Target, phosphoenolpyruvate carboxykinase from *Plesiocystis pacifica*: MACGDAPASDSGTDEGEPADPDPTLETLAACDESDFGGTPFMGPSFDPETGELAVALPSSYVVATTAGWARPEAEHQEALGSASEEVSGVVFESPGLLGARFGGSEACGSARTLTLWESQEALMNFVWGEVHGGAMSLTDTTTLGWETTRWVESSAEPPTWDQARAALEDARAEP

Starting minibinder: MSFEDAFLVGMARKSLRRMLRGRSVDRPIFERMERLVRKISRRNPEAKEELERLLERVRRRFFR

Folding the sequences together gives this model.
Amino acid sequence: MACGDAPASDSGTDEGEPADPDPTLETLAACDESDFGGTPFMGPSFDPETGELAVALPSSYVVATTAGWARPEAEHQEALGSASEEVSGVVFESPGLLGARFGGSEACGSARTLTLWESQEALMNFVWGEVHGGAMSLTDTTTLGWETTRWVESSAEPPTWDQARAALEDARAEP
Amino acid sequence: MSFEDAFLVGMARKSLRRMLRGRSVDRPIFERMERLVRKISRRNPEAKEELERLLERVRRRFFR
């Protein structure tokens, strides 16, 4: 999903001074997530007690990752957290999921997902459900920005958060 | 409570409530949720009563 549409002109009633523009995705992503905390991997391929891989991943599988940065007001930070919890439960129940993990940084106001799927179809079925009624519909009002990317992976080891960050950076650089 | 535990408690609560509103629950999915709840309840006694009550309600409704 490309992130680069110019903001639509807002035709609503505006009685006040223009607000400062939101930060760019490049600026948001530059925040140092030194306090990052995350869940272990969960899902059919992972041991629920340890979070370690318990069933070999397929020779080819699809990875999706997202990052979002909450607006600073407490109500928006709470909304992003709640949406992340709801999304994680939907992912947990999704056909074709291999595994998922979730994380965030209080210092940066960020929330991240990293999900592994048997196929593009499995991922797209999940995405379709979230776009049409899920928590993803709230991200424009809750976040300063968000980004997502996906790729086909063949490694026997599941991707790391650093690999996910690098994938998002690559996607951001290729408008 | 750690980021991990707070997130997982919230996720489990929301997921179990959604299961209760639904028409059916896949047994392997429920069994994975059950193991998750057991794990987080050991570390978080304050959440244990609520989560185990929700689990039992789902079990009674769908898995008698």

All structures and binding effects below were computed, and none was measured.

## Design 1

The binder received glutamine in place of Phe7, which lay against target Thr39, Ser84, Glu85, Ser88 and Phe102, and phenylalanine in place of Arg42, which paired with target Glu49. The variant was predicted to bind far more weakly than the running best, the starting sequence. No reliable complex emerged, perhaps because both a well-seated ring and a salt bridge were removed.

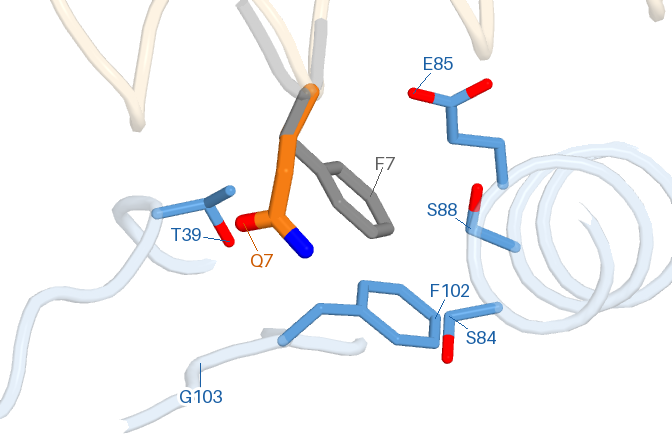
Glutamine in place of Phe7, overlaid on the earlier pose near target Thr39, Ser88 and Phe102, with the old side chain gray, the new one orange and target residues blue. Dashes in these pictures mark polar contacts in a single prediction; the discussion ignores those that don't recur across predictions.

## Design 2

Arginine went in place of Lys14, which touched target Ser82 and Glu86 and paired with Glu85, and glutamine in place of Arg32, which touched target Pro44 and Phe92. These mutations made a much poorer predicted binder, with no dependable placement. Arginine kept the charge at 14, so its shape may have mattered, or glutamine may have covered Phe92 poorly.

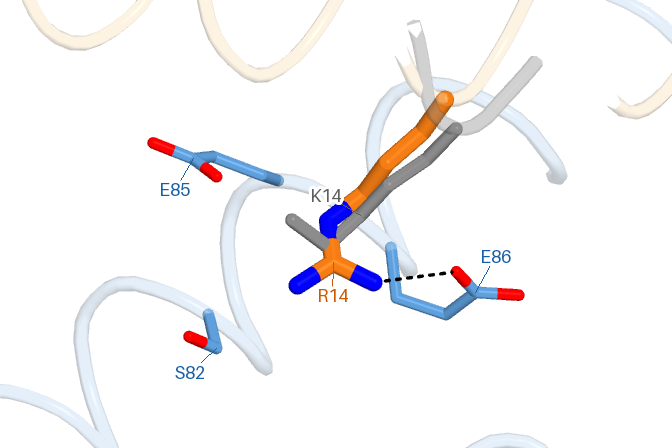
Arginine in place of Lys14, beside target Ser82, Glu85 and Glu86.

## Design 3

This design had lysine in place of Arg32, the neighbor of target Pro44 and Phe92, and valine in place of Arg42, the partner of target Glu49. Predicted binding went down sharply, and the binding mode was uncertain. Valine cannot form a salt bridge, but lysine's share of the loss could not be separated.

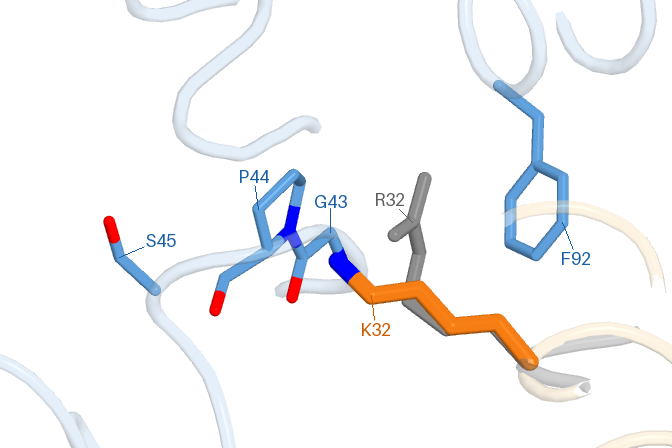
Lysine in place of Arg32, overlaid on the earlier pose near target Pro44 and Phe92.

## Design 4

Tyrosine was put in place of Phe3, which rested on target Gly37, Gly38, Gly103 and Gly104, and in place of Ser15, which grazed target Gly89 and Glu93. Modelled binding deteriorated greatly, leaving no trustworthy structure. Glycines let a ring approach the backbone closely, so an added hydroxyl at 3 may have fitted badly, as may a bulky ring at 15.

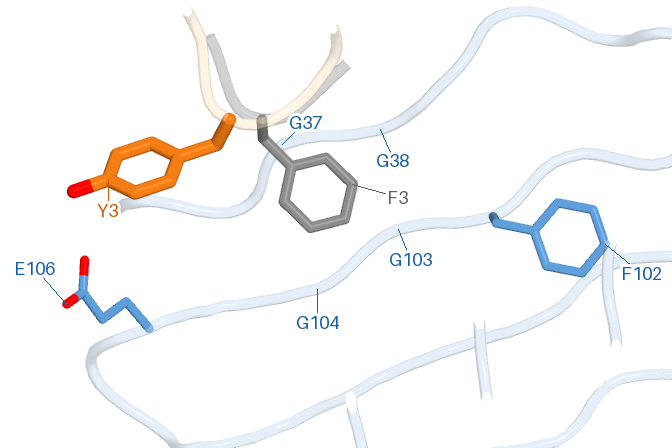
Tyrosine in place of Phe3, overlaid on the earlier pose near target Gly37, Gly38, Gly103 and Gly104.

## Design 5

The mutations were valine in place of Phe3, on the target's glycine patch, and asparagine in place of Ile29, which touched target Phe92 and Glu93. In prediction, the variant badly underperformed the running best and could not be placed reliably. Valine was probably too small to cover the patch, and asparagine may have been too polar for Phe92.

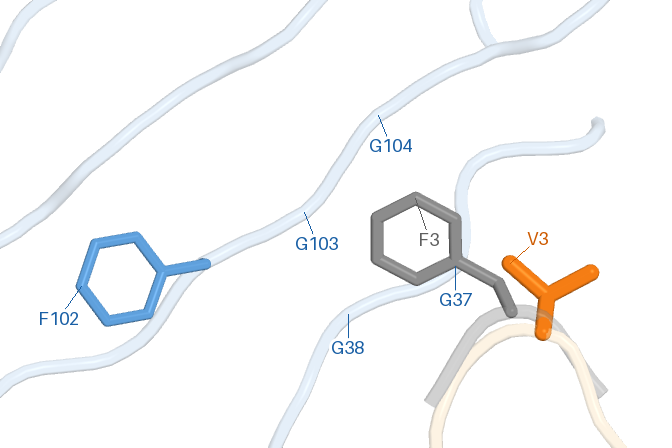
Valine in place of Phe3, near target Gly37, Gly38, Gly103 and Gly104.

## Design 6

Serine went in place of Phe3, over the target's glycines, and lysine in place of Phe7, beside target Thr39 and Phe102. Much of the predicted affinity was lost, and no credible complex remained. Exchanging both rings for polar side chains likely stripped the first helix of a hydrophobic anchor.

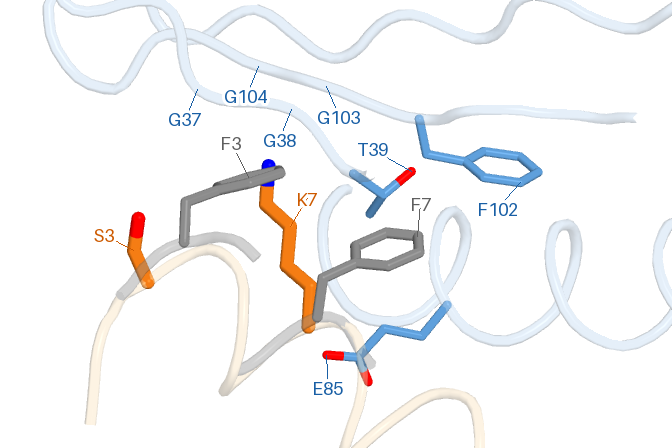
Serine in place of Phe3 and lysine in place of Phe7, overlaid on the earlier pose near target Gly38, Thr39, Glu85 and Phe102.

## Design 7

The binder received arginine in place of Ile29, next to target Phe92 and Glu93, and glutamine in place of Lys39, which hydrogen-bonded to the backbone of target Pro48 and Glu49. The variant was expected to bind far more weakly, in an unresolved orientation. Arginine may have disturbed nonpolar packing, while glutamine removed a positive charge facing an acidic loop.

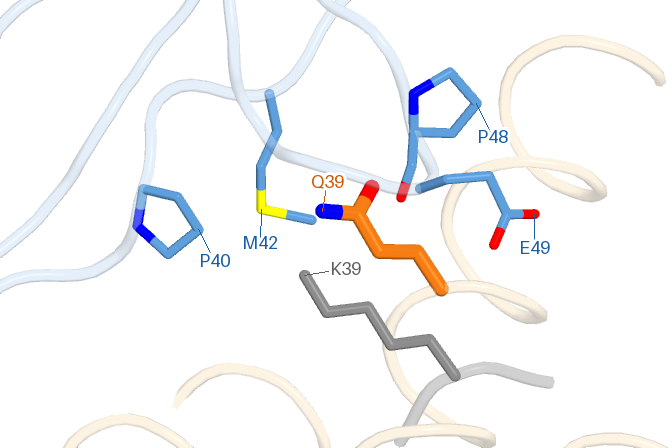
Glutamine in place of Lys39, near target Pro48 and Glu49.

## Design 8

Methionine went in place of Arg32, which touched target Pro44 and Phe92, and isoleucine in place of Leu36, which touched target Met42. The pair made a better predicted binder and was carried forward as the running best.

Binder Met32 lay against target Pro48 and Phe92, while binder Ile36 kept Met42 and also reached Pro48. Binder Arg35 gained a salt bridge to target Glu49 as binder Arg42 lost its own. Binder Arg18 also lost its hydrogen bond to the target's Gly89 backbone, and binder Met33 left Phe92. Better nonpolar coverage plausibly outweighed these losses, though neither mutation was tested alone.

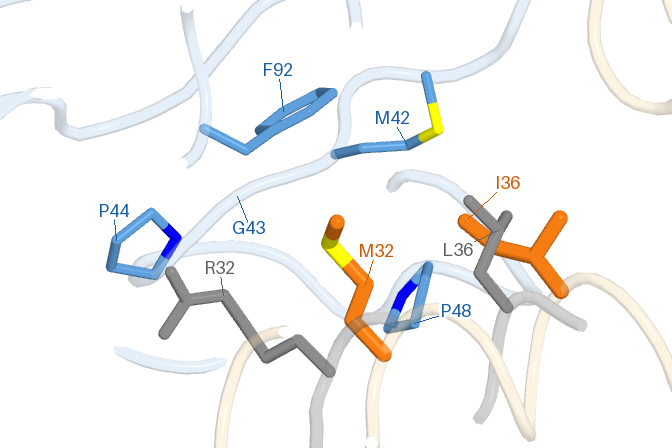
Methionine in place of Arg32 and isoleucine in place of Leu36, near target Met42, Pro48 and Phe92.

## Design 9

Leucine was put in place of Ser15, which skimmed target Gly89, and in place of Ile36, which touched target Met42 and Pro48. Computed binding fell steeply, with no reliable arrangement. Leucine at 36 had been tolerated in the starting sequence, so crowding at 15 seemed the likelier cause, as suspected with tyrosine.

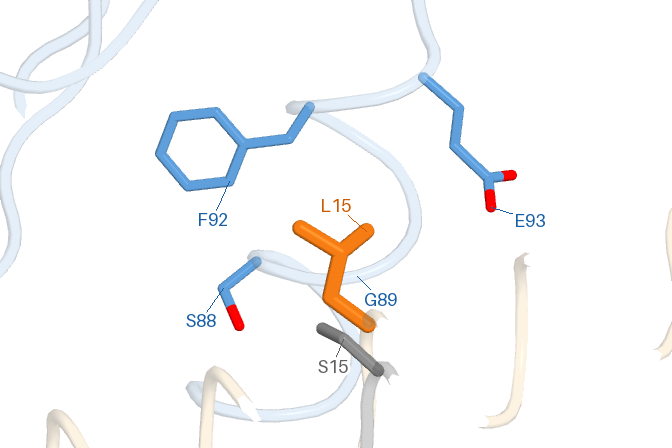
Leucine in place of Ser15, near target Ser88, Gly89, Phe92 and Glu93.

## Design 10

This design had serine in place of Leu8, which touched target Thr39 and Met42, and leucine in place of Lys39, which bonded to the backbone of target Pro48 and Glu49. Predicted binding deteriorated severely, and the complex was poorly defined. Serine offers little nonpolar surface and leucine's side chain cannot donate hydrogen bonds, so either could have been responsible.

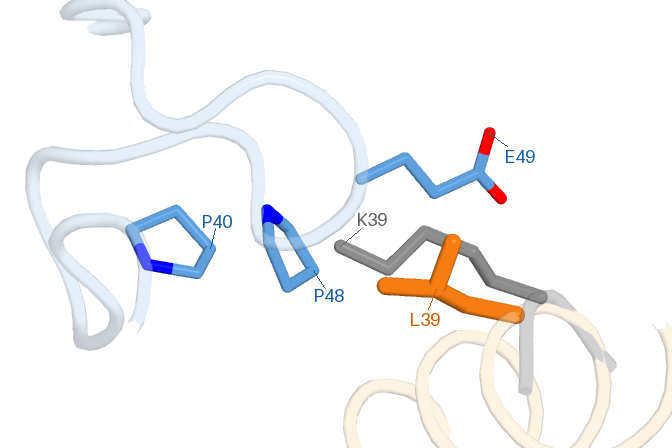
Leucine in place of Lys39, overlaid on the earlier pose near target Pro40, Pro48 and Glu49.

## Design 11

Leucine went in place of Phe3, on the target's glycines, and lysine in place of Arg35, which touched target Pro48 and formed salt bridges with Asp47 and Glu49. The variant's modelled binding fell far short of the running best, without a convincing placement. Leucine lacks a flat face, and lysine may bridge neighboring carboxylates less readily than arginine.

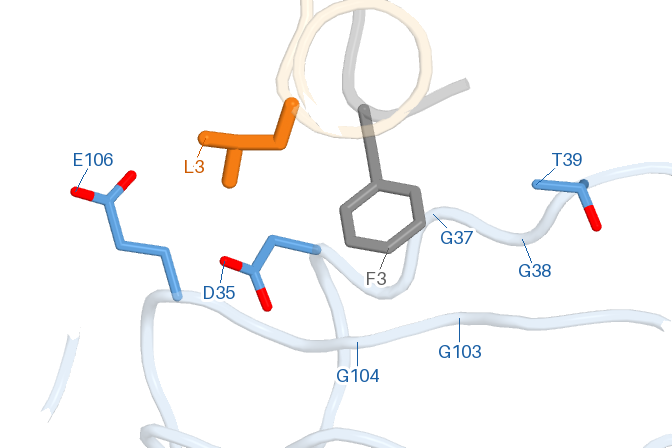
Leucine in place of Phe3, near target Gly37, Gly38, Gly103 and Gly104.

## Design 12

The mutations were glutamine in place of Met32, which touched target Pro48 and Phe92, and isoleucine in place of Met33, which had no stable target contact. Some predicted affinity was lost. Binder Gln32 retained Pro48 but not Phe92, Ile33 made no lasting contact, and Arg35 lost its salt bridge to target Glu49. The polar amide probably suited Phe92 less well than methionine.

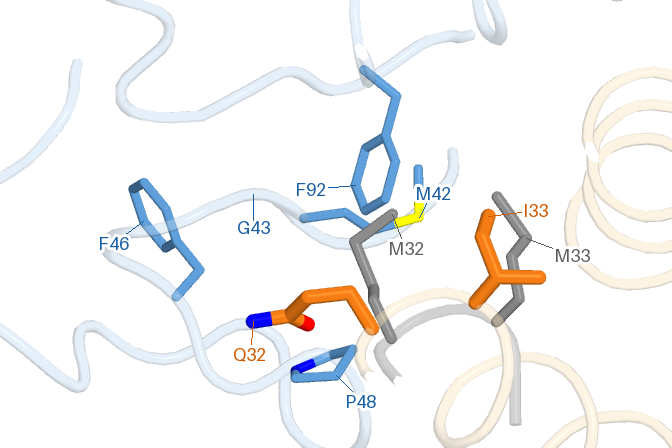
Glutamine in place of Met32 and isoleucine in place of Met33, near target Met42, Pro48 and Phe92.

## Design 13

The binder received alanine in place of Pro28, which made no persistent target contact, and valine in place of Ile29, which by then touched only target Glu93. The variant was predicted to bind more tightly and became the running best. Binder Val29 met target Phe92, while Ala28 stayed off the interface. A compact hydrophobic side chain may have fitted the ring better, or alanine may have steadied the second helix.

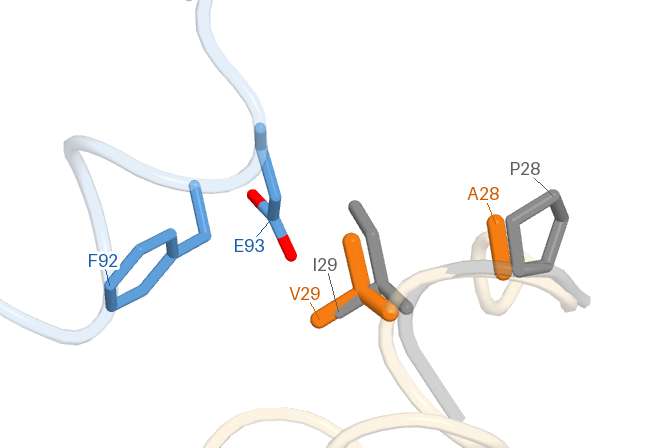
Valine in place of Ile29 and alanine in place of Pro28, near target Phe92 and Glu93.

## Design 14

Arginine went in place of Ala6, which brushed target Glu85, and serine in place of Ala12, which had no regular target partner. The result was a better predicted binder, adopted as the running best. Binder Arg6 only brushed Glu85, Ser12 formed no lasting contact, and Val29 added contact with target Glu93. The contacts did not clearly explain the gain, although positive charge might suit this acidic surface.

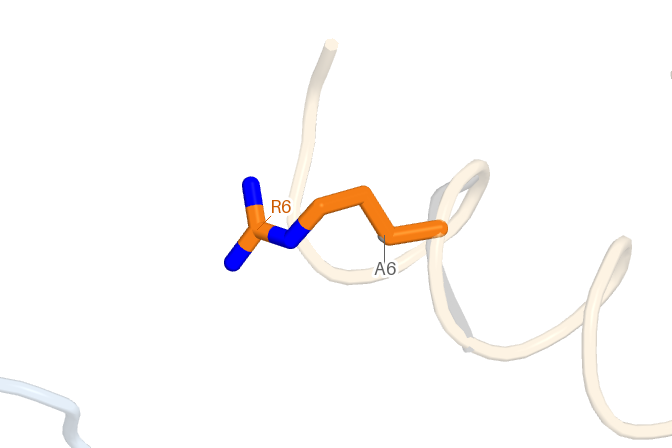
Arginine in place of Ala6, with no target residue close enough to be drawn.

## Design 15

This design had asparagine in place of Asp26 and glutamine in place of Arg64, both binder loop residues without sustained target contact. Predicted binding stayed about level, and the running best was retained. Neither new residue engaged the target, which probably explained the indifference.

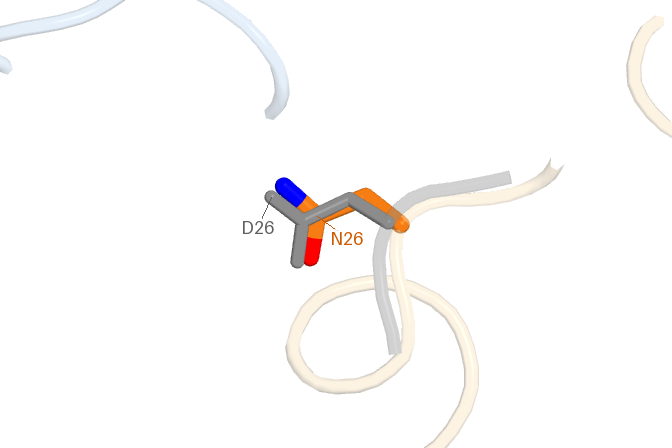
Asparagine in place of Asp26, with no target residue near enough to be shown.

## Design 16

Tyrosine was put in place of Met11, which touched target Met42, Ser88 and Phe92, and in place of Arg35, which paired with target Asp47 and Glu49. Modelled binding declined against the running best.

Binder Tyr11 kept Ser88 and Phe92 and reached Gly89, but lost Met42. Binder Tyr35 touched target Pro48 and Glu49 without salt bridges. Binder Ile36 also left Pro48, and binder Lys39 lost its hydrogen bonds to the target backbone, suggesting a looser hold on the acidic loop.

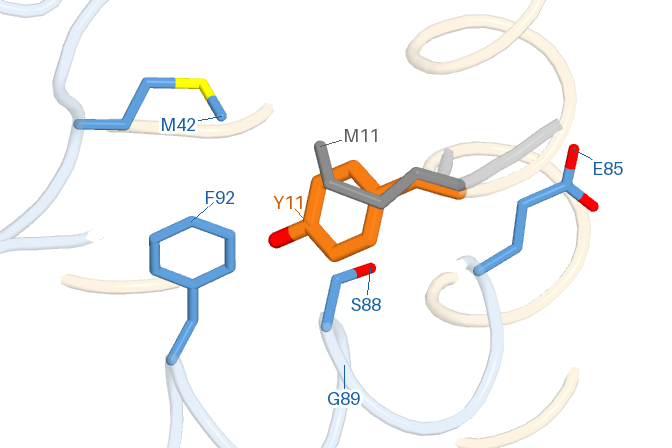
Tyrosine in place of Met11, near target Met42, Ser88, Gly89 and Phe92.

## Final design and target preferences

Design 14 was the best overall, with a confidently modelled interface and far better predicted binding than the start. It carried Arg6, Ser12, Ala28, Val29, Met32 and Ile36.

Final sequence: MSFEDRFLVGMSRKSLRRMLRGRSVDRAVFEMMERIVRKISRRNPEAKEELERLLERVRRRFFR

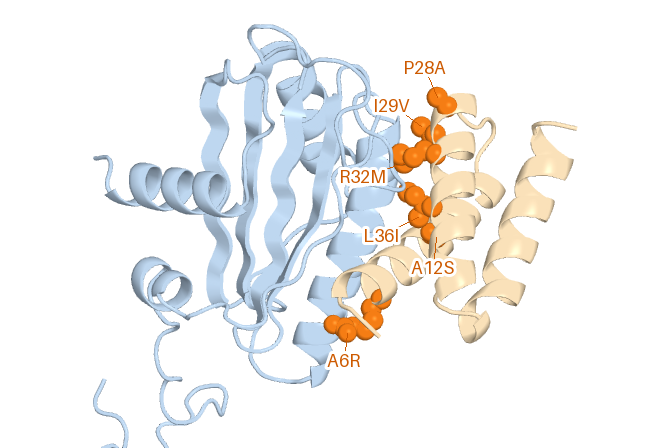
The final complex, with the target pale blue, the binder pale orange and side chains that differ from the start as orange spheres.

Because mutations came in pairs, preferences at single positions remained inferences. On the binder's first helix, the predictions favored phenylalanine at 3, over the target's glycine patch, and at 7, against target Thr39 and Phe102. They also favored nonpolar Leu8 and Met11 beside target Met42, and a small residue at 15. Binder Lys14 and Arg18, never improved upon, supplied positive charges for target Glu85 and Glu86.

On the second helix, the predictions favored hydrophobic Val29, Met32 and Ile36 across target Phe92, Met42 and Pro48, with binder Arg35 and Lys39 holding the loop bearing target Asp47 and Glu49. They argued against replacing either phenylalanine, adding bulk at 15, putting polar side chains at 8, 29 or 32, and removing the positive charge at 35 or 39.